User: I'm trying to learn what makes a nanobody (VHH) better against an acyltransferase from Gammaproteobacteria.
The target sequence, possibly one domain of the protein, is: MMLKKIKEYFSHKSLKAKGLTLVKPYYIESFKRISFNGVCYIGPHFYCSAKGGLSIGENVIIGPKCNIWTYNHDFNSNQMIPYSRDDVFKPVVIGDHVWIGLNVTILPGTKINRGAIVSAGSVIRGEIEECAIVAGNPAKIVGYRNKSSFYDNVKRKKHYLRLK
The starting nanobody, numbered straight along its chain, is: QVQLQESGGGLVQAGGSLRLSCTTSGLDISDVVLSWFRQAPGEEREFVGAINTAIDYTDYADSVKGRFTISRDNAKNTFYLQMNSLKTEDTAVYYCAAVDFGAIRYPGSYDYWGQGTQVTVSS

Modelled complex:
Amino acid sequence: MMLKKIKEYFSHKSLKAKGLTLVKPYYIESFKRISFNGVCYIGPHFYCSAKGGLSIGENVIIGPKCNIWTYNHDFNSNQMIPYSRDDVFKPVVIGDHVWIGLNVTILPGTKINRGAIVSAGSVIRGEIEECAIVAGNPAKIVGYRNKSSFYDNVKRKKHYLRLK
Amino acid sequence: QVQLQESGGGLVQAGGSLRLSCTTSGLDISDVVLSWFRQAPGEEREFVGAINTAIDYTDYADSVKGRFTISRDNAKNTFYLQMNSLKTEDTAVYYCAAVDFGAIRYPGSYDYWGQGTQVTVSS
Repeated sequence: MMLKKIKEYFSHKSLKAKGLTLVKPYYIESFKRISFNGVCYIGPHFYCSAKGGLSIGENVIIGPKCNIWTYNHDFNSNQMIPYSRDDVFKPVVIGDHVWIGLNVTILPGTKINRGAIVSAGSVIRGEIEECAIVAGNPAKIVGYRNKSSFYDNVKRKKHYLRLK
Repeated sequence: QVQLQESGGGLVQAGGSLRLSCTTSGLDISDVVLSWFRQAPGEEREFVGAINTAIDYTDYADSVKGRFTISRDNAKNTFYLQMNSLKTEDTAVYYCAAVDFGAIRYPGSYDYWGQGTQVTVSS
């Protein structure tokens, strides 16, 4: 039902007028359960279910081939295998000024704090600190942005993404 | 036809409180992004806060975090902006705005706007 409607709801021009650049092709289940704080760019081949809720900060860039999933199946049911008919919903939160690289997978319940960088090919779960640079599966901190430079650019609104 | 009507503005002393209302019609208030913006004379319109009702998500400008709260009454199709610990820099015309999707913090995302209500905070 909603998958067919989401495929037809939003033209590229309509989304861009709303501050959103979503490069085709993409698959988004439950698009209306995504909150965008500000302008956002998402590269092609985005694969997402927002059934559990997704918020995306302003000035967020998501590279090609990224996956974001906000629910899982209930695999611990004592009545059904391999999982039950119930879903376990866990919202994903992406903070402002986050850069997510190519081919990243973001698992249900993930929180990525502002200014974080998620390196290409990473699988992300749990909470990622402000301005951390993370890589791998499971993802580990491999560095940090220069925080004083980050805060100064944020204060002065030196954003890569801008409304037309 | 979607309509938004703000009310509850007025004059208040610094440190005081005020509650604004945004009465809606023609909206599915269970599935909307509703935001408050404000504009002082000679200034650009500034984001104050928003609620995405579909996922019960709120976002606030840093300048008002901890002082302002958005709430709603579904039975009355009305959203509220509770403003506490008011400061003179909060003086502005306050607008509610609505959209089914878009960049929450940017006025250009919003399809529907109220006419505004004046809030004046005296020292």
Where does it sit?

Reply: Everything here comes from computed structures, so each effect on binding is a prediction, not a measurement. In the starting model, three parts of the target's surface matter. The first is greasy: F10, F31 and L15, beside L20 and K18. The binder's F101, in CDR3, lies against it. The second is an exposed strand edge, S35 to N37, where the backbones of the binder's I104 and R105 pair with the target's. The third is acidic: E58 and D96, both in salt bridges with the binder's R105. CDR1 and CDR2 add D31, which forms a salt bridge with the target's K32, and N52 and Y57, which hydrogen-bond to its S35 and N37. The starting design is our first template.

User: Trial 1 is Y57D/F101L, one swap in CDR2 and one in CDR3. What happens?

Reply: The pair is predicted to diminish binding sharply, so the template stays. Y57 touches the target's S35 and S55 and hydrogen-bonds to N37, while F101 fills the greasy patch. With both changed, the model finds no reliable placement, so there are no new contacts to compare. Losing two aromatic side chains at once is a likely reason, but the trial can't divide the blame.

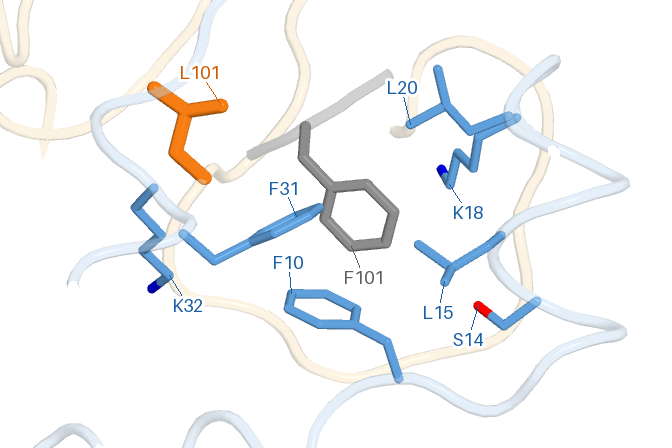
F101L laid onto the earlier design's pose, old side chain gray and new one orange, with target residues including F10, L15 and F31 in blue. In every panel, a dashed line is a polar contact in that particular model; the discussion ignores those that don't recur across predictions.

User: Trial 2 is Y106R, late in CDR3. How does it do?

Reply: Y106R scores above the template and is carried forward. Y106 rests on the target's G38 and L163 and hydrogen-bonds to E58. R106 gives up E58 and G38, keeps L163, touches G19, and hydrogen-bonds to the backbone of A17 and K164. The binder's S109 also gains contact with K18. The inference is that a long, polar side chain suits this rim, where backbone is within reach.

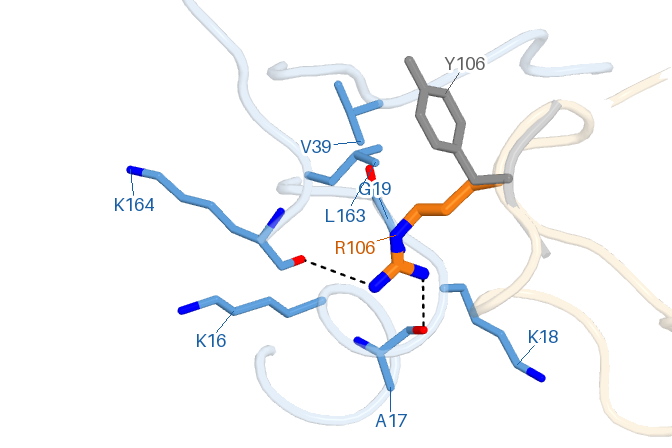
Y106R beside target residues including A17, G19, L163 and K164.

User: Trial 3 is A103F, in the middle of CDR3. Is the larger side chain useful?

Reply: A103F is expected to reduce affinity greatly, and the template is unchanged. A103 is small, lies against the target's G38 and shares a backbone-to-backbone hydrogen bond with K18. The model can't place the phenylalanine version with any confidence. Its added bulk probably doesn't fit the loop as it stands.

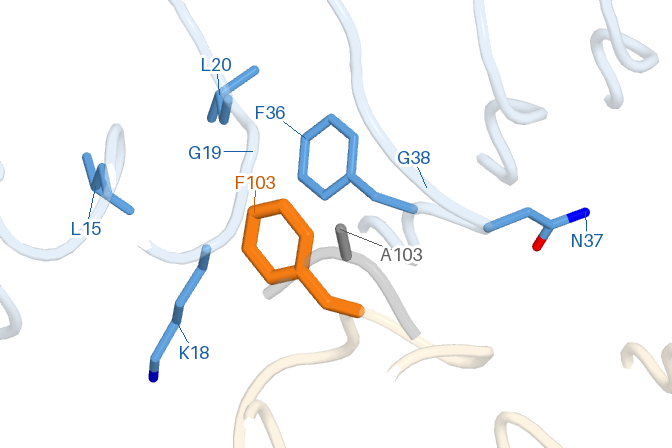
A103F beside target residues including K18, L20, F36 and G38.

User: Trial 4 is I104W, one position along. What about that?

Reply: It is predicted to be very harmful, so I104 stays. I104 pairs through its backbone with the target's F36 and N37, and its side chain covers both residues. With tryptophan, no dependable pose emerges. Size is again the simplest inference: a much larger side chain may not fit so close to the strand.

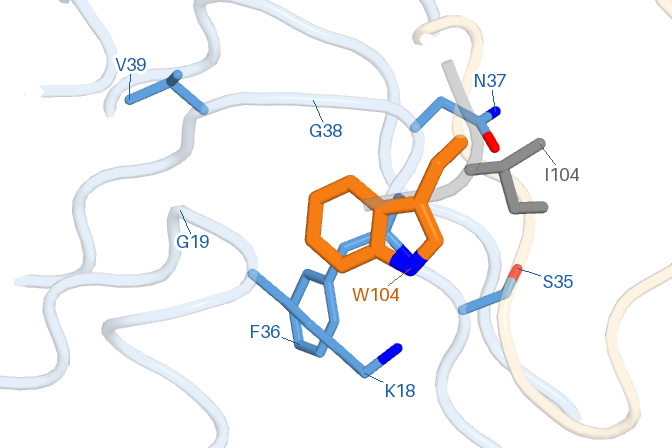
I104W beside target residues including S35, F36 and N37.

User: Trial 5 is A103V/R106Y, which puts the original tyrosine back at 106. Where does it land?

Reply: It scores about level with the template and isn't carried forward. V103 touches the target's K18, L20 and G38 but loses the backbone pairing with K18. Y106 keeps L163 and touches K18, but gives up the hydrogen bonds R106 made to the backbone of A17 and K164. Nearby, I55 reaches G53 and F101 reaches F36, while F101 loses L15 and K18, and V99 loses K18. Gains and losses seem to offset. Since tyrosine at 106 ranked below arginine earlier, valine may be making up some ground, but that isn't isolated.

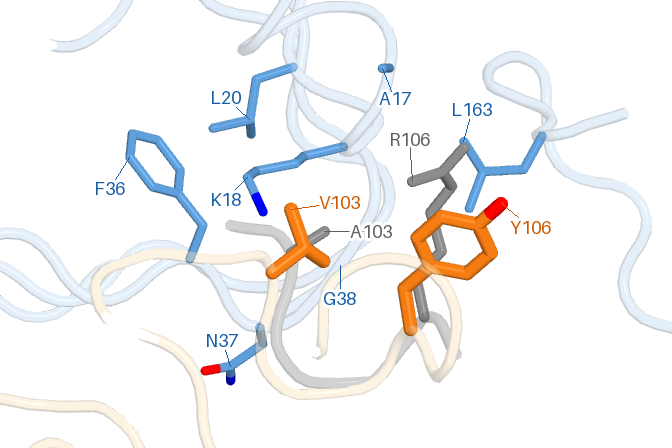
A103V and R106Y beside target residues including A17, K18, L20 and L163.

User: Trial 6 is G102Y/R105K. Does lysine do arginine's job there?

Reply: The pair is expected to be a much weaker binder, and the template holds. G102 only grazes the target's K18, L20 and F36. R105 does far more, with salt bridges to E58 and D96 and backbone pairing with N37. The combined variant has no trustworthy pose. Lysine keeps the positive charge, so charge alone can't explain the drop; the bulk of Y102 may contribute, but neither swap was tested alone.

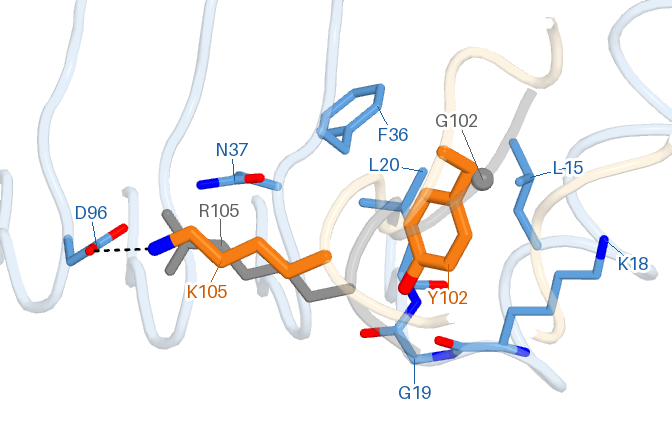
G102Y and R105K beside target residues including K18, F36, N37 and D96.

User: Trial 7 is A103F/I104L. What does the model say about this pair?

Reply: It is predicted to be helpful, and both swaps join the template. F103 now spreads over the target's K18, G19, L20, F36 and G38. L104 keeps its backbone pairing with F36 but loses the one with N37. F101 gains contact with K32 and F36 and a hydrogen bond from its own backbone to K18. There are costs: Y57 loses S35 and its hydrogen bond to N37, and V99 loses K18. A103F failed beside I104, so phenylalanine appears to need leucine as its neighbor. I104L alone remains untested.

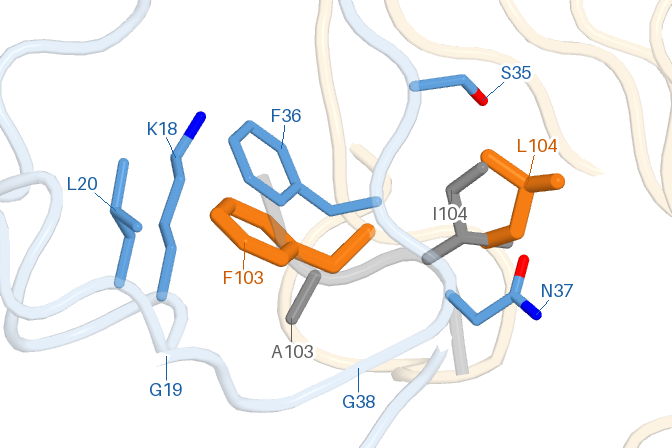
A103F and I104L beside target residues including K18, L20, F36 and N37.

User: Trial 8 is A54E/F103Y, which touches CDR2 and CDR3. How does it compare?

Reply: It scores far below the template, which stays put. A54 offers the target's R33 a hydrogen bond from its backbone, and F103 covers the stretch around K18, L20 and F36. The variant can't be placed reliably. Glutamate near R33 looks reasonable on charge, and tyrosine differs from phenylalanine only by a hydroxyl, so the contacts don't explain the size of this loss.

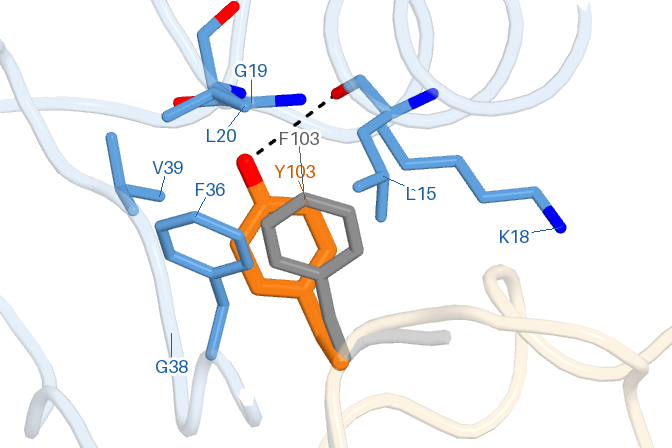
F103Y beside target residues including K18, L20, F36 and G38.

User: Trial 9 is Y57F, a single swap that removes just the hydroxyl. Does that matter?

Reply: Y57F is predicted to be very harmful, so Y57 stays. In this template Y57 touches the target's S55 and no longer hydrogen-bonds to N37. The phenylalanine version yields no settled pose. Because the ring is kept, the inference is that position 57 needs some polarity, facing the target's serines and N37.

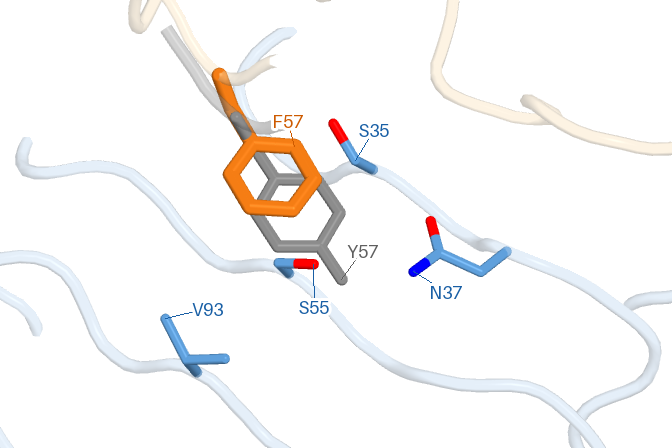
Y57F beside target residues S35, N37, S55 and V93.

User: Trial 10 is Y57F/R106N. What does that pair do?

Reply: The pair is expected to reduce affinity greatly, and neither swap is kept. This time there is a pose to read. F57 still touches the target's S55, and N106 keeps a hydrogen bond to the backbone of K18 but loses G38 and L163. L104 gains S35, F101 loses its backbone hydrogen bond to K18, and F103 loses G38. The fall fits Y57F's failure alone, so it says little about N106.

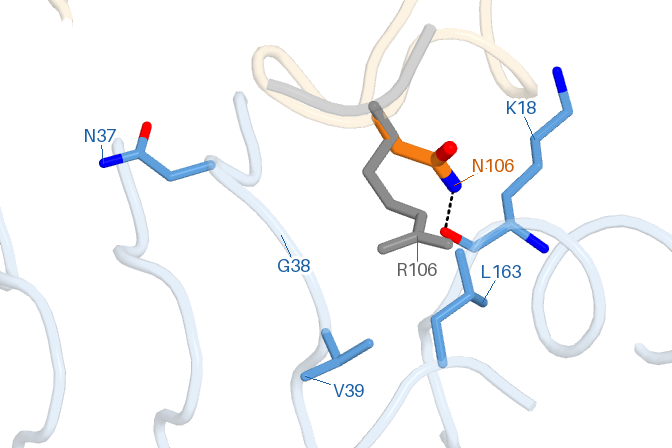
R106N beside target residues including K18, N37, G38 and L163.

User: Trial 11 is N52H/F101H, a histidine in each of two loops. What is the outcome?

Reply: It is predicted to diminish binding sharply, and the template stands. H52 trades N52's hydrogen bond to the target's S35 for one to the backbone of K32, and adds contact with R33 and I34. H101 keeps F10, F31 and K32 but loses F36 and the backbone hydrogen bond to K18. G102 gains backbone pairing with F36, while R105 loses E58 and R106 loses G38. Histidine is more polar than phenylalanine, which may suit the greasy patch less, though these modest changes don't fully account for so large a loss.

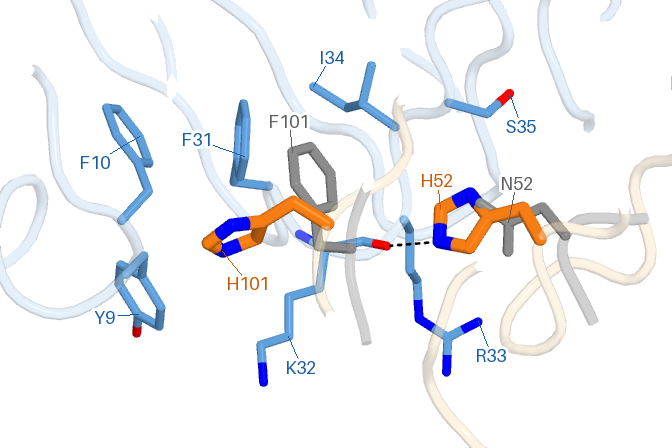
N52H and F101H beside target residues including F10, F31, K32 and S35.

User: Trial 12 is F101L/R106K. Is this gentler, since both swaps are conservative?

Reply: No, it is expected to be a far weaker binder, and nothing is carried forward. F101 lies among the target's F10, F31, K32 and F36, and R106 hydrogen-bonds to the backbone of K18. The model gives no firm pose for the variant. Leucine is greasy but lacks the aromatic ring, a plausible weakness there; R106K's share is unknown.

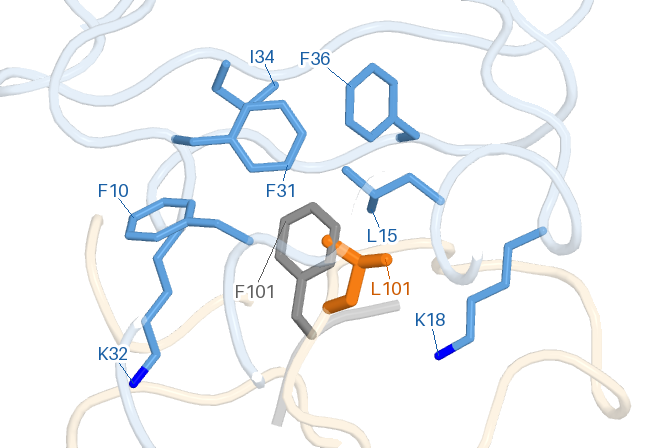
F101L beside target residues including F10, F31, K32 and F36.

User: Trial 13 is F103P/R106N, which makes both side chains smaller. How does it fare?

Reply: F103P/R106N is predicted to boost binding, and both swaps enter the template. P103 keeps the target's K18, L20 and G38 but leaves G19 and F36. N106 keeps only L163, losing G38 and the hydrogen bond to the backbone of K18. Elsewhere there are gains: D31 adds a backbone hydrogen bond to K32, Y57 regains its hydrogen bond to N37, and L104 regains backbone pairing with N37. Smaller side chains may let the rest of the interface settle closer, but the credit belongs to the pair.

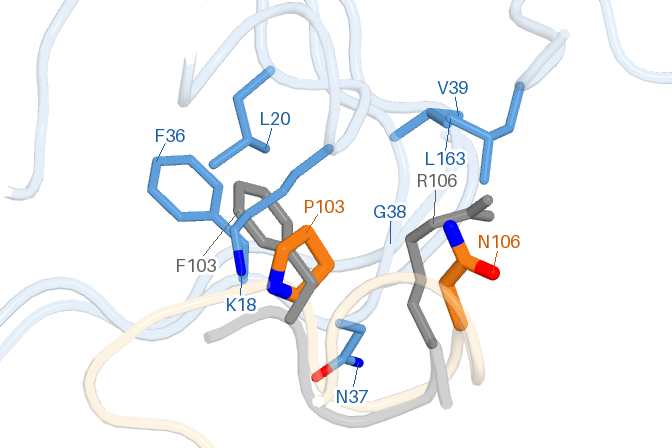
F103P and R106N beside target residues including K18, L20, G38 and L163.

User: Trial 14 is D100S/F101R. Can arginine work at 101?

Reply: The pair scores below the template, a plain loss, so it is dropped. D100 only grazes the target's Y9 and K32, and S100 keeps just the touch on Y9. R101 holds K32 and a backbone hydrogen bond to K18 but loses F10, F31 and F36. D31 also loses its backbone hydrogen bond to K32, while Y57 gains S35. A charged side chain is probably a poor replacement for a greasy one here, especially beside K32, which is also positive.

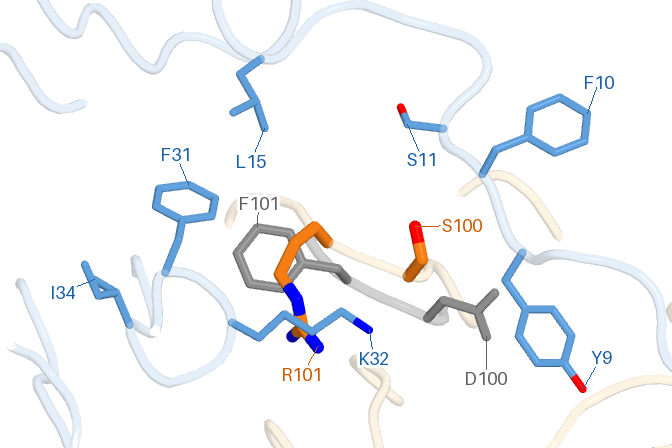
D100S and F101R beside target residues including Y9, F10, F31 and K32.

User: Trial 15 is V99Y, at the start of CDR3. What does it do?

Reply: V99Y is predicted to be very harmful, and V99 stays. V99 makes only slight contact with the target's K18, and Y99 has no steady contact at all. The damage shows elsewhere: D31 loses both its salt bridge and its backbone hydrogen bond to K32, and N52 loses contact with S35. I55 gains only G53. The larger tyrosine probably disturbs the neighboring loops.

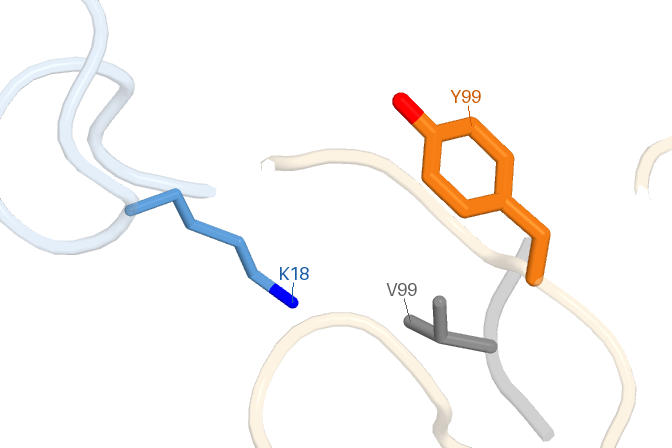
V99Y beside the target's K18.

User: Trial 16 is P103S/N106D. What follows from that?

Reply: It is expected to reduce affinity, and the template is kept. S103 hydrogen-bonds to the backbone of the target's N37 and touches F36 and G38, but loses K18 and L20. D106 keeps L163, as N106 did. L104 loses its backbone pairing with N37. Swapping a nonpolar side chain for a polar one beside L20 may be part of the cost, though N106D isn't separated from it.

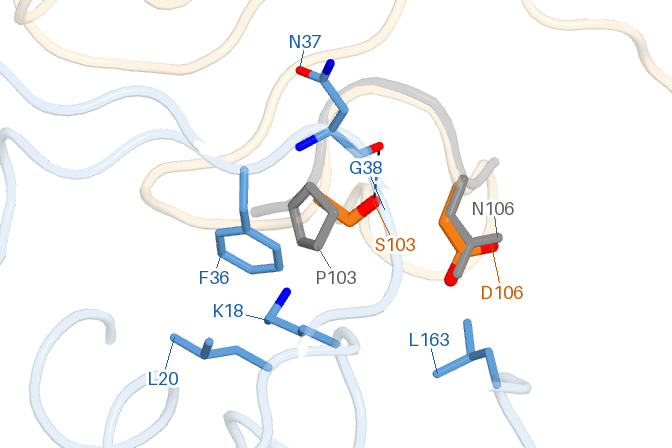
P103S and N106D beside target residues including L20, F36, N37 and L163.

User: Trial 17 is G102A, the smallest possible addition at 102. Does it register?

Reply: Hardly: G102A is predicted to be harmless, about even with the template, and isn't adopted. A102 grazes the target's K18 and F36 just as G102 did. P103 gains F36 and L104 gains side-chain contact with N37, while S109 loses its backbone hydrogen bond to K18. One methyl group seems small enough to tolerate.

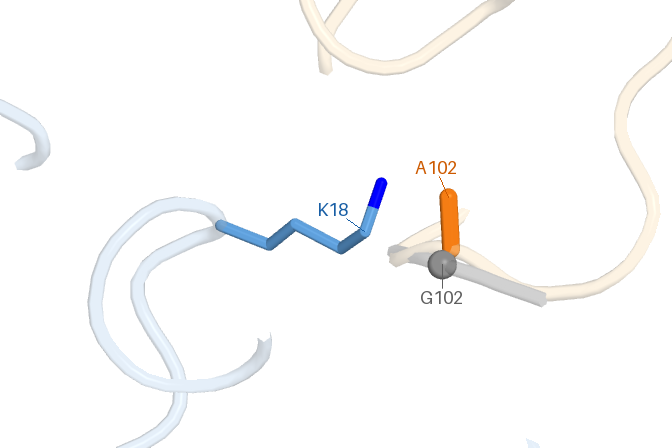
G102A beside the target's K18.

User: Trial 18 is F101N/L104W. How does that pair rank?

Reply: It scores far below the template, which is unchanged. The whole pose shifts. N101 hydrogen-bonds to the backbone of the target's F31 and I34 but loses F10, K32 and F36. W104 gains S35 and a hydrogen bond to N37. In exchange, D31 loses its salt bridge with K32, N52 loses S35, and Y57 loses its hydrogen bond to N37. New contacts from V2, L27 and V32 to Y9 and F10 don't make up for that. A small polar side chain at 101 probably anchors the greasy patch poorly.

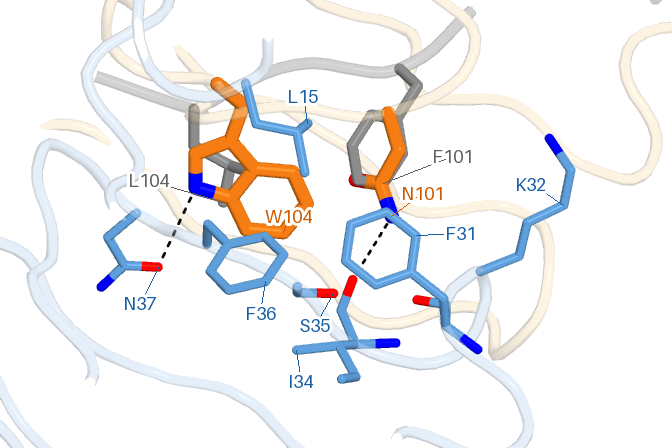
F101N and L104W beside target residues including F31, I34, F36 and N37.

User: So which design comes out on top?

Reply: The template set in trial 13, which scores far above the start. Relative to the starting nanobody it carries A103P, I104L and Y106N, and its interface is modelled with confidence.
The final sequence is: QVQLQESGGGLVQAGGSLRLSCTTSGLDISDVVLSWFRQAPGEEREFVGAINTAIDYTDYADSVKGRFTISRDNAKNTFYLQMNSLKTEDTAVYYCAAVDFGPLRNPGSYDYWGQGTQVTVSS

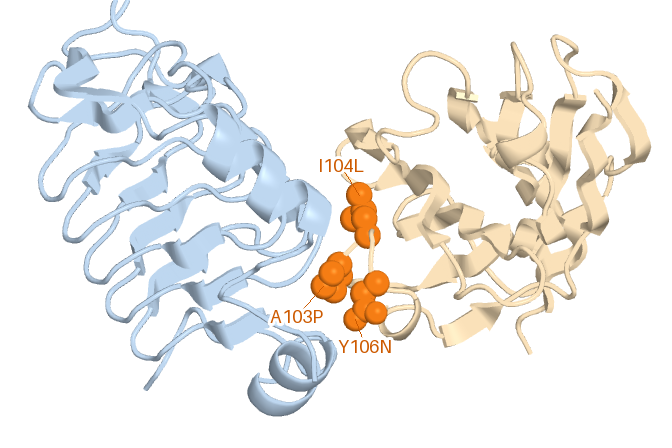
The whole final complex, target pale blue and binder pale orange, with the side chains that differ from the start as orange spheres.

User: What does this target want from a binder?

Reply: The predictions favor a large greasy aromatic at 101 to cover the target's F10, F31 and F36. Leucine, histidine, arginine and asparagine all fell there, though always alongside another swap. They also favor tyrosine at 57, ring and hydroxyl both, since phenylalanine alone fails.

At 104, a mid-sized greasy residue suits the strand edge at F36 and N37; avoid tryptophan, which fell alone and in a pair. At 103, stay nonpolar and consider the neighbor: proline is in the best design, valine came out about even in a pair, and phenylalanine worked only beside L104. Tyrosine and serine fell, each in a pair.

Position 106 is more forgiving. Arginine helped by itself, and asparagine sits in the best design, but its own effect was never isolated. Keep 99 and 102 small: tyrosine alone fails at 99, alanine is harmless at 102, and tyrosine at 102 fell alongside R105K.

Keep R105 for the target's E58 and D96, and D31 for K32. Their contacts argue for them, but R105 was changed only in a pair and D31 never. N52 and A54 also look worth keeping, with the same doubt, since each was swapped only in a losing pair.